Client: A phenylalanine on a target loop stands out at this site, with three binder side chains gathered around it. The target is a late embryogenesis abundant (LEA-2 subgroup) domain-containing protein from Malus baccata, and the binder is a nanobody, numbered sequentially along its chain.

Target: MDVQFGVKNTNFGHFKYGDGIVEFDYRGTKIGQTNVYEAHARALSTKKVDTSLYLSSNELKGNSQLASDISSGIILVTSTSRLEGKIHLIKVIEKRSAQLNCTMEIVLATQSVQNIVCK

Starting nanobody: EVQLVESGGGLVQPGGSLRLSCAASGRTSSIYKMAWFRQAPGQEREFVAGIRVSDGSTLYADSVRGRFTNSRDNSKNTLYLQMNSLRAEDTAVYYCAAALEGGTVITLGDDDSAYWGQGTLVTVSS

Modelled complex:
Amino acid sequence: MDVQFGVKNTNFGHFKYGDGIVEFDYRGTKIGQTNVYEAHARALSTKKVDTSLYLSSNELKGNSQLASDISSGIILVTSTSRLEGKIHLIKVIEKRSAQLNCTMEIVLATQSVQNIVCK
Amino acid sequence: EVQLVESGGGLVQPGGSLRLSCAASGRTSSIYKMAWFRQAPGQEREFVAGIRVSDGSTLYADSVRGRFTNSRDNSKNTLYLQMNSLRAEDTAVYYCAAALEGGTVITLGDDDSAYWGQGTLVTVSS
């Protein structure tokens, strides 16, 4: 399924970040990950990152809650990440991290995301 | 929502002065930071001056330090840029920007980091 992340930067300088990953968990069990490649988010801008997610249920074989969720058509997934980078403002470079911790509902029929709650 | 409207741009001779204004409206009480950026033809948008609303602290690009003064009137929700000793290299479209939150974060879905004005043109030429 296709998902868009945003690396939001509200600093006056560019946020240049290195390679990282986004992990996806179903009720505490890792079910997938995707790569995030080095890029930058311009000052006061959001860098949109389009990615395709392939979620594996192999780690969940025999899980009765998964069977119930599939039957209902909605799967609750938590996404987490930590990107390390630097803010480049004038001649000053500051280390910064950007973190993702969001829970979302995946609607199986449409392969869409809804009801996103982030910390 | 926040709307930003710049004004005060124009044609001025080298060594002259201009004062830019940026009037903010809407959810202005939530504004965390405001800044001026500029973009000359064929160049990337560059930071000029910024101000943090909570304590009024200011930051300037090296190219404008000592010549430009950034200030904000909290009662009018207006950001000012006093530009003195103008040079031809200051020619650009000047943009006002405001952010409602700080730092760096990764989001899901569609969210913009800041609100931007339409820009006001400053031309420094004899």
């Amino acid at each position: 399924m296709d998902v868009q992340f945003g690396v939001k930067n509200t600093n006056f300088g560019h946020f240049k970040y290195g390679d990282g990953i986004v992990e996806f968990d179903y009720r505490g069990t890792k079910i997938g990950q995707t790569n995030v490649y080095e890029a930058h988010a311009r000052a006061l801008s959001t860098k949109k990152v389009d990615t395709s997610l392939y979620l594996s249920s192999n780690e969940l074989k025999g899980n009765s809650q998964l069977a119930s969720d599939i039957s209902s058509g909605i799967i609750l997934v938590t996404s987490t990440s930590r990107l390390e980078g630097k803010i480049h403002l004038i001649k000053v470079i500051e280390k910064r991290s950007a973190q993702l911790n969001c829970t979302m509902e995946i609607v199986l029929a449409t392969q869409s995301v809804q009801n996103i709650v982030c910390k | 929502e926040v709307q930003l409207v710049e004004s005060g741009g124009g044609l001025v001779q080298p060594g002259g002065s201009l004062r830019l204004s940026c009037a903010a409206s809407g959810r202005t009480s939530s504004i965390y930071k405001m800044a001026w950026f500029r973009q000359a033809p064929g160049q990337e948008r560059e930071f000029v001056a910024g101000i943090r609303v909570s304590d009024g602290s200011t930051l300037y690009a090296d190219s404008v330090r000592g010549r430009f003064t950034n200030s904000r009137d909290n009662s009018k929700n207006t950001l000012y840029l006093q530009m003195n000793s103008l040079r031809a290299e200051d020619t650009a479209v000047y943009y006002c920007a405001a952010a409602l939150e700080g730092g760096t974060v990764i989001t899901l879905g569609d969210d913009d980091s800041a609100y931007w004005g339409q820009g006001t043109l400053v031309t420094v030429s004899s």

Consultant: That is the target's Phe12, met by the binder's Lys33, Ala35 and Phe47. Nearby, the binder's CDR3 loop pairs with the target backbone between Gln4 and Thr10. All structures and binding effects here are computed, not measured.

Client: What does Lys33→Pro/Thr104→Ala do?

Consultant: In CDR1, Lys33 touches target Phe12 and hydrogen-bonds to the Thr10 backbone. In CDR3, Thr104 contacts target Asn9, Phe15, Ser97 and Ala98. The pair is predicted to be beneficial and becomes the template, the design that new mutations build on. Pro33 keeps only Phe12 and Ala104 only Phe15, while binder Leu100 gains a backbone bond to Thr10. The contacts, mostly losses, do not explain the gain.

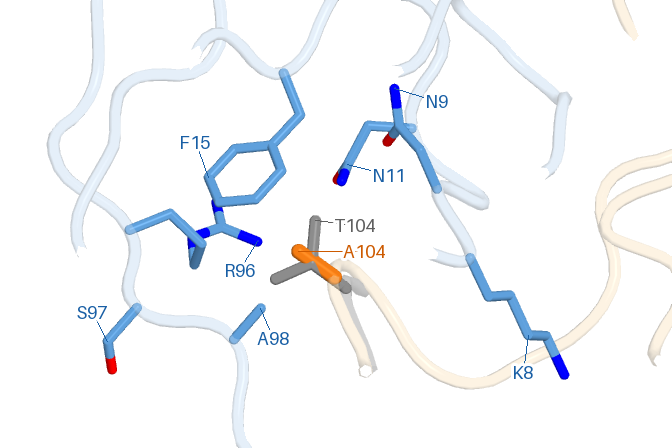
Thr104→Ala near target Asn9, Phe15 and Ala98, with the old side chain gray, the new one orange and target residues blue. The close-ups each come from a single predicted structure, whose polar contacts are dashed; the description keeps to bonds found in a majority of the models.

Client: And Ile106→Arg/Asp110→Glu, in CDR3?

Consultant: Ile106 pairs with the target's Qln99 backbone among Phe5, Leu83, Ala98 and Leu100; Asp110 grazes target Gln4 and Lys48. This variant is predicted to be strongly deleterious. No reliable binding arrangement emerges, plausibly because that greasy patch cannot accommodate arginine's charge.

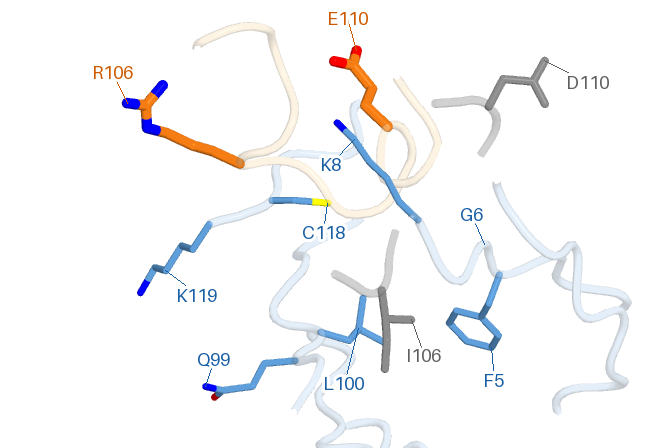
Ile106→Arg/Asp110→Glu overlaid on the template's pose, with target Phe5, Lys8 and Leu100.

Client: How about Ala35→Ser/Leu100→Ile?

Consultant: Ala35 rests against target Phe12, and binder Leu100 makes that backbone bond to Thr10. The effect is predicted to be strongly deleterious. Ser35 still meets Phe12, but Ile100 loses the bond. A hydroxyl beside the ring or branching near the CDR3 backbone could be responsible.

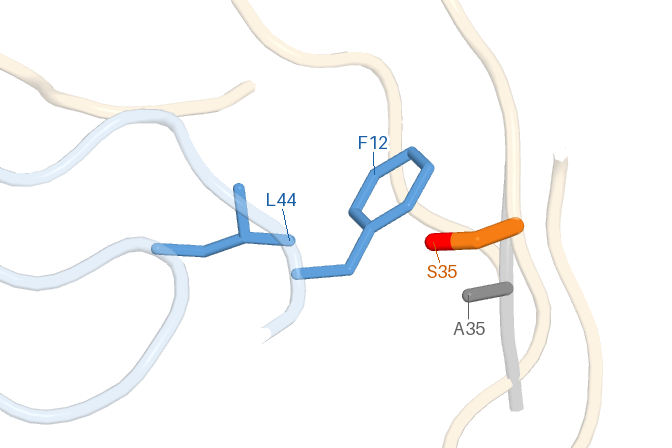
Ala35→Ser with target Phe12 and Leu44.

Client: What about Pro33→Ile/Thr107→Asp?

Consultant: Pro33 touches target Phe12, while CDR3's Thr107 bonds to target Gly6 through both backbone and side chain and leans on Lys8. Together these are predicted to be highly deleterious. The binder's placement becomes uncertain; aspartate may suit the strand pairing less than threonine does.

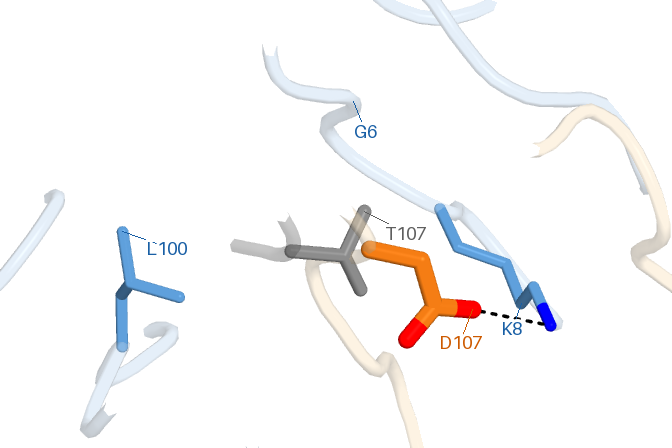
Thr107→Asp with target Gly6, Lys8 and Leu100.

Client: Take Leu100→Val/Glu101→Ser.

Consultant: Binder Leu100 bonds to target Thr10, and Glu101 only brushes Lys8 and Thr10. The change is predicted to be strongly deleterious. Val100 keeps its bond, but binder Glu44 loses a salt bridge to target Arg42, and Ser113 a bond to target Asn9. Local contacts offer little explanation.

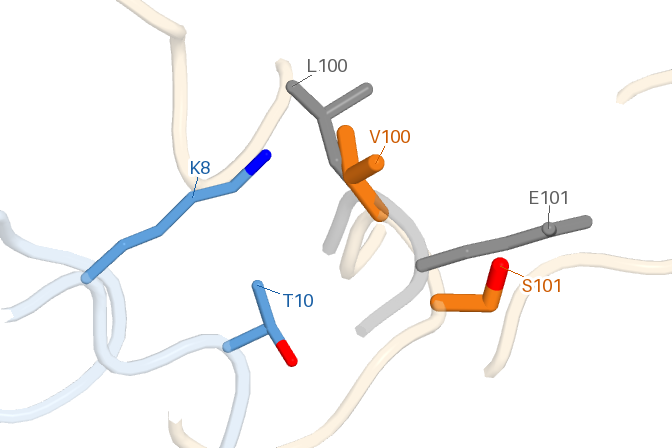
Leu100→Val/Glu101→Ser with target Lys8 and Thr10.

Client: What happens with Ala99→Leu/Gly103→Ala?

Consultant: In CDR3, Ala99 skims target Thr10, Phe12 and Leu44, and Gly103's backbone hydrogen-bonds to Thr10. These mutations are predicted to be severely deleterious, leaving no convincing pose. Leucine may crowd the interface, or the loop may need glycine's flexibility.

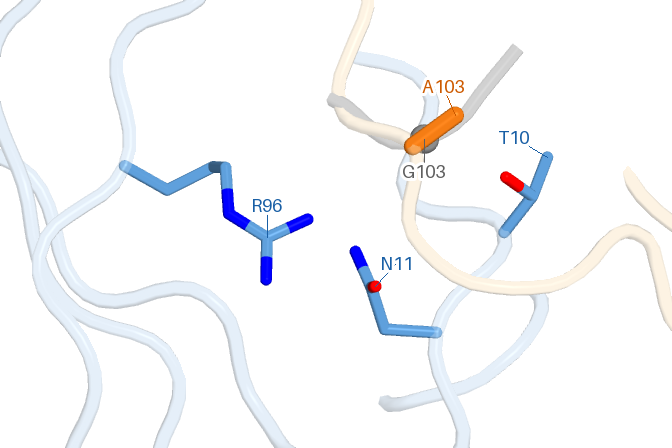
Gly103→Ala with target Thr10, Asn11 and Arg96.

Client: And Thr107→Gln/Ser113→Gln?

Consultant: Thr107 holds target Gly6 and Lys8. Further along CDR3, Ser113 nestles against target Leu44 and hydrogen-bonds to Asn9, Ser45 and Thr46. The variant is predicted to be strongly deleterious. Gln107 keeps the backbone pairing but lacks the side-chain bond, and Gln113 finds no lasting contact. Glutamine probably reaches too far to replace these short hydroxyl side chains.

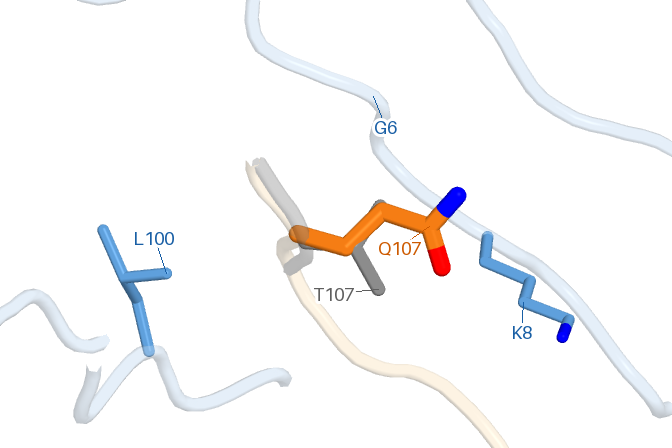
Thr107→Gln with target Gly6 and Lys8.

Client: What of Ile106→Met/Ser113→Gln?

Consultant: Ile106 fills the hydrophobic patch, and Ser113 links the target strands bearing Asn9 and Ser45. This combination is predicted to be highly deleterious. Met106 trades target Phe5 for Ser81, and Gln113 again disengages. The shared glutamine is a suspect, though neither variant isolates it.

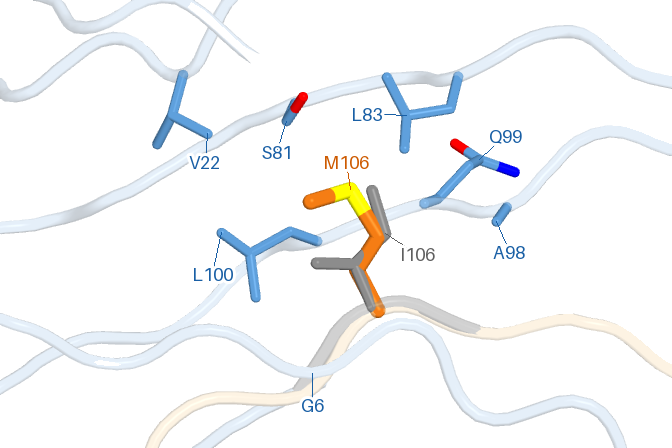
Ile106→Met with target Ser81, Leu83 and Leu100.

Client: How does Ala99→Pro/Asp111→Glu fare?

Consultant: Ala99 makes only glancing contacts, while CDR3's Asp111 forms a salt bridge with target Lys8 and a backbone bond to Thr46. It is predicted to be severely deleterious, with no dependable pose. Proline might distort the base of CDR3, though the longer acid could contribute.

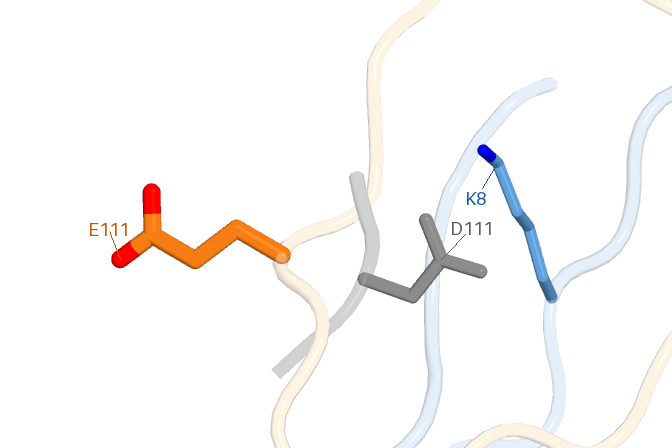
Asp111→Glu with target Lys8.

Client: And Ala99→Val/Ser113→Pro?

Consultant: Ala99 lies near target Thr10, and Ser113 bonds to target Asn9, Ser45 and Thr46. The pair is predicted to be strongly deleterious. Both new residues touch Thr10, and Pro113 also meets target Lys8, Leu44 and Ser45, but serine's hydrogen bonds vanish. Binder Ile106 also loses some packing. The added contacts apparently cannot compensate.

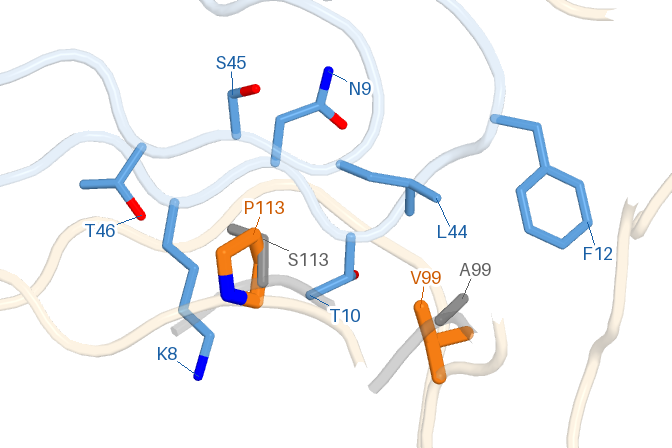
Ala99→Val/Ser113→Pro with target Thr10, Leu44, Ser45 and Thr46.

Client: Consider Gly103→Tyr/Gly109→Ala.

Consultant: These CDR3 glycines pair with the target backbone at Thr10 and Gln4, respectively. Replacing both is predicted to be severely deleterious. The complex cannot be placed with confidence, perhaps because side chains hinder close approach at the ends of the paired stretch.

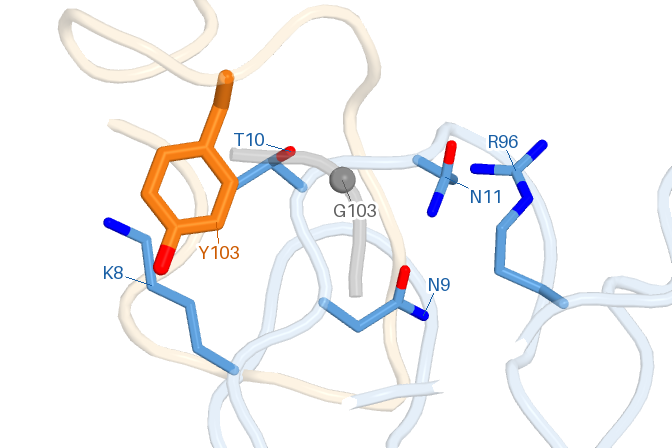
Gly103→Tyr overlaid on the template's pose, with target Asn9, Thr10 and Arg96.

Client: What about Pro33→Gly/Ile51→Leu?

Consultant: Pro33 sits against target Phe12, which CDR2's Ile51 just reaches. The result is predicted to be strongly deleterious. Without a trustworthy pose the cause is unclear, although glycine may loosen CDR1 beside the ring.

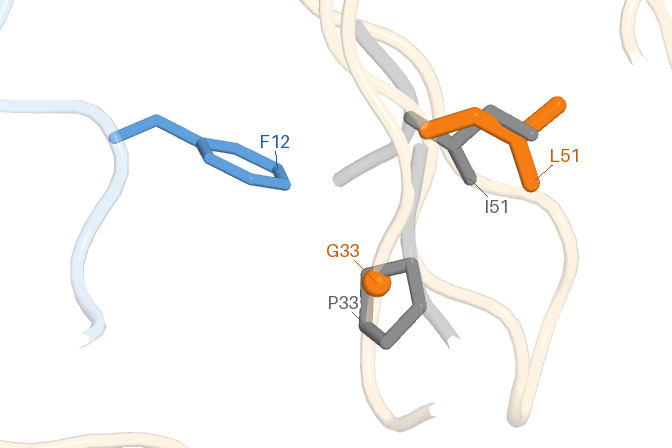
Pro33→Gly/Ile51→Leu with target Phe12.

Client: And Ala104→Leu/Ile106→Leu?

Consultant: Ala104 touches target Phe15, and Ile106 occupies the patch around target Leu83. This variant is predicted to be neutral, so the template stays. Leu104 adds target Asn9, Arg96, Ser97 and Ala98. Leu106 keeps the backbone bond and meets target Val7, Leu83 and Leu100. A similar aliphatic residue seems tolerable there, though the two effects could cancel.

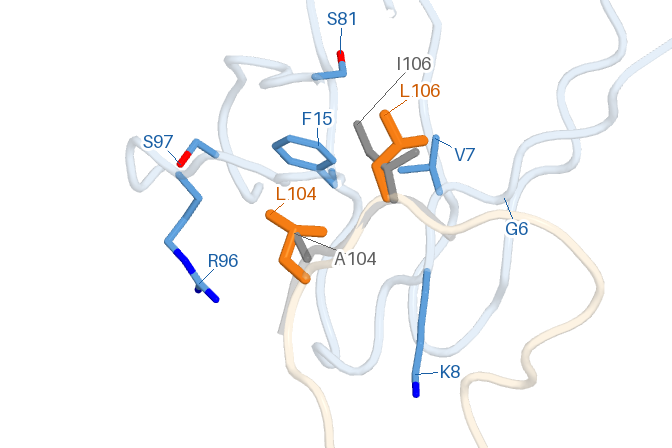
Ala104→Leu/Ile106→Leu with target Val7, Phe15 and Arg96.

Client: How about Leu108→Ile/Asp111→Ser?

Consultant: CDR3's Leu108 lies against target Phe5, Cys102 and Ile116, and Asp111 engages target Lys8 and Thr46. The pair is predicted to be beneficial and is carried forward in the template. Ile108 keeps the same partners, while Ser111 keeps the Thr46 backbone bond without the salt bridge. That bridge therefore looks dispensable here. Isoleucine may favor the extended backbone, but neither mutation can be credited alone.

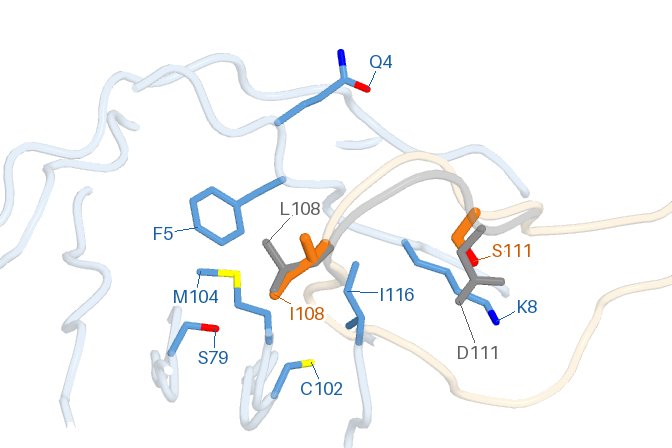
Leu108→Ile/Asp111→Ser with target Phe5, Lys8, Cys102 and Ile116.

Client: What does Leu100→Ser/Ile106→Asn do?

Consultant: Binder Leu100 bonds to target Thr10, and Ile106 covers target Phe5 and Leu83. It is predicted to be strongly deleterious, and no credible pose remains. As with arginine, a polar group at 106 probably suits the hydrophobic patch poorly.

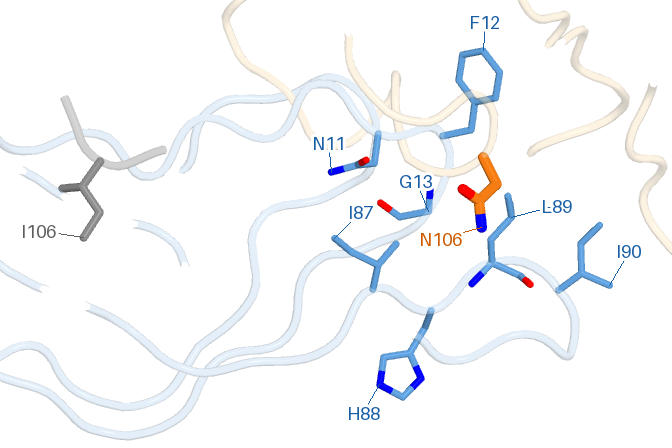
Ile106→Asn overlaid on the template's pose, with target Phe12, Leu89 and Ile90.

Client: And Thr107→Gly/Asp112→Gly?

Consultant: Thr107 grips target Gly6 and Lys8, whereas CDR3's Asp112 hardly reaches Lys8 and Thr46. The two glycines are predicted to be highly deleterious. Gly107 retains only the backbone pairing, and although Gly112 bonds to Lys8, binder Gly109 lets go of target Gln4. A floppier strand may be fraying.

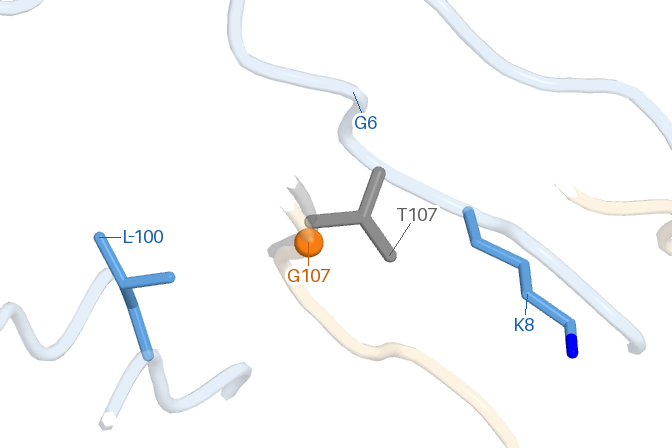
Thr107→Gly with target Gly6 and Lys8.

Client: What about Gly103→Val/Ile108→Glu?

Consultant: Gly103 bonds to target Thr10, and Ile108 covers target Phe5, Cys102 and Ile116. This variant is predicted to be deleterious. Val103 shifts onto target Phe15 and Ala98, while binder Gly102 takes over the Thr10 bonds and Val105 loses its pairing with target Lys8. Glu108 only skims target Gln4 and Ile116. Both the loop shift and the lost hydrophobic packing probably cost something.

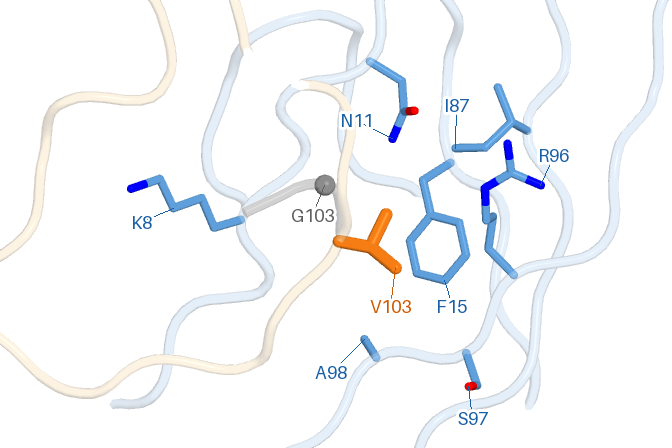
Gly103→Val with target Lys8, Phe15 and Ala98.

Client: Which design comes out best overall?

Consultant: The one carrying Lys33→Pro/Thr104→Ala/Leu108→Ile/Asp111→Ser. It is predicted to be far better than the start, with moderate confidence in its modelled interface.

Its sequence: EVQLVESGGGLVQPGGSLRLSCAASGRTSSIYPMAWFRQAPGQEREFVAGIRVSDGSTLYADSVRGRFTNSRDNSKNTLYLQMNSLRAEDTAVYYCAAALEGGAVITIGDSDSAYWGQGTLVTVSS

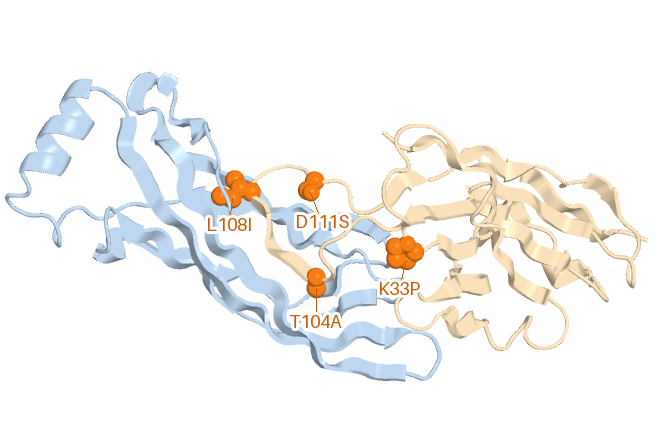
The whole final complex, with the target pale blue, the binder pale orange and side chains that differ from the start as orange spheres.

Client: So what does this target want from a binder?

Consultant: The predictions favor a CDR3 that lies alongside the target like an extra strand. Binder residues 103, 105, 107 and 109 pair with the backbone of target Thr10, Lys8, Gly6 and Gln4, and residue 106 with Gln99. The preferred residues are aliphatic ones at 106 and 108 for the hydrophobic surface around target Phe5, glycines at 103 and 109, and the short hydroxyl-bearing Thr107 and Ser113. The best design also has small residues at 99, 104 and 111, and leucine at 100.

Outside CDR3, binder Pro33, Ala35, Phe37 and Phe47 surround target Phe12, and Trp116 meets target Leu44. Binder Glu44 and Asp62 form salt bridges with target Arg42 and Lys91, though no variant probes the framework.

Since the mutations come in pairs, rules for single positions remain inferences. With that caution, the predictions argue against polar or charged residues at 106 and 108, larger ones at 99 and 103, and giving up the hydroxyls at 107 and 113.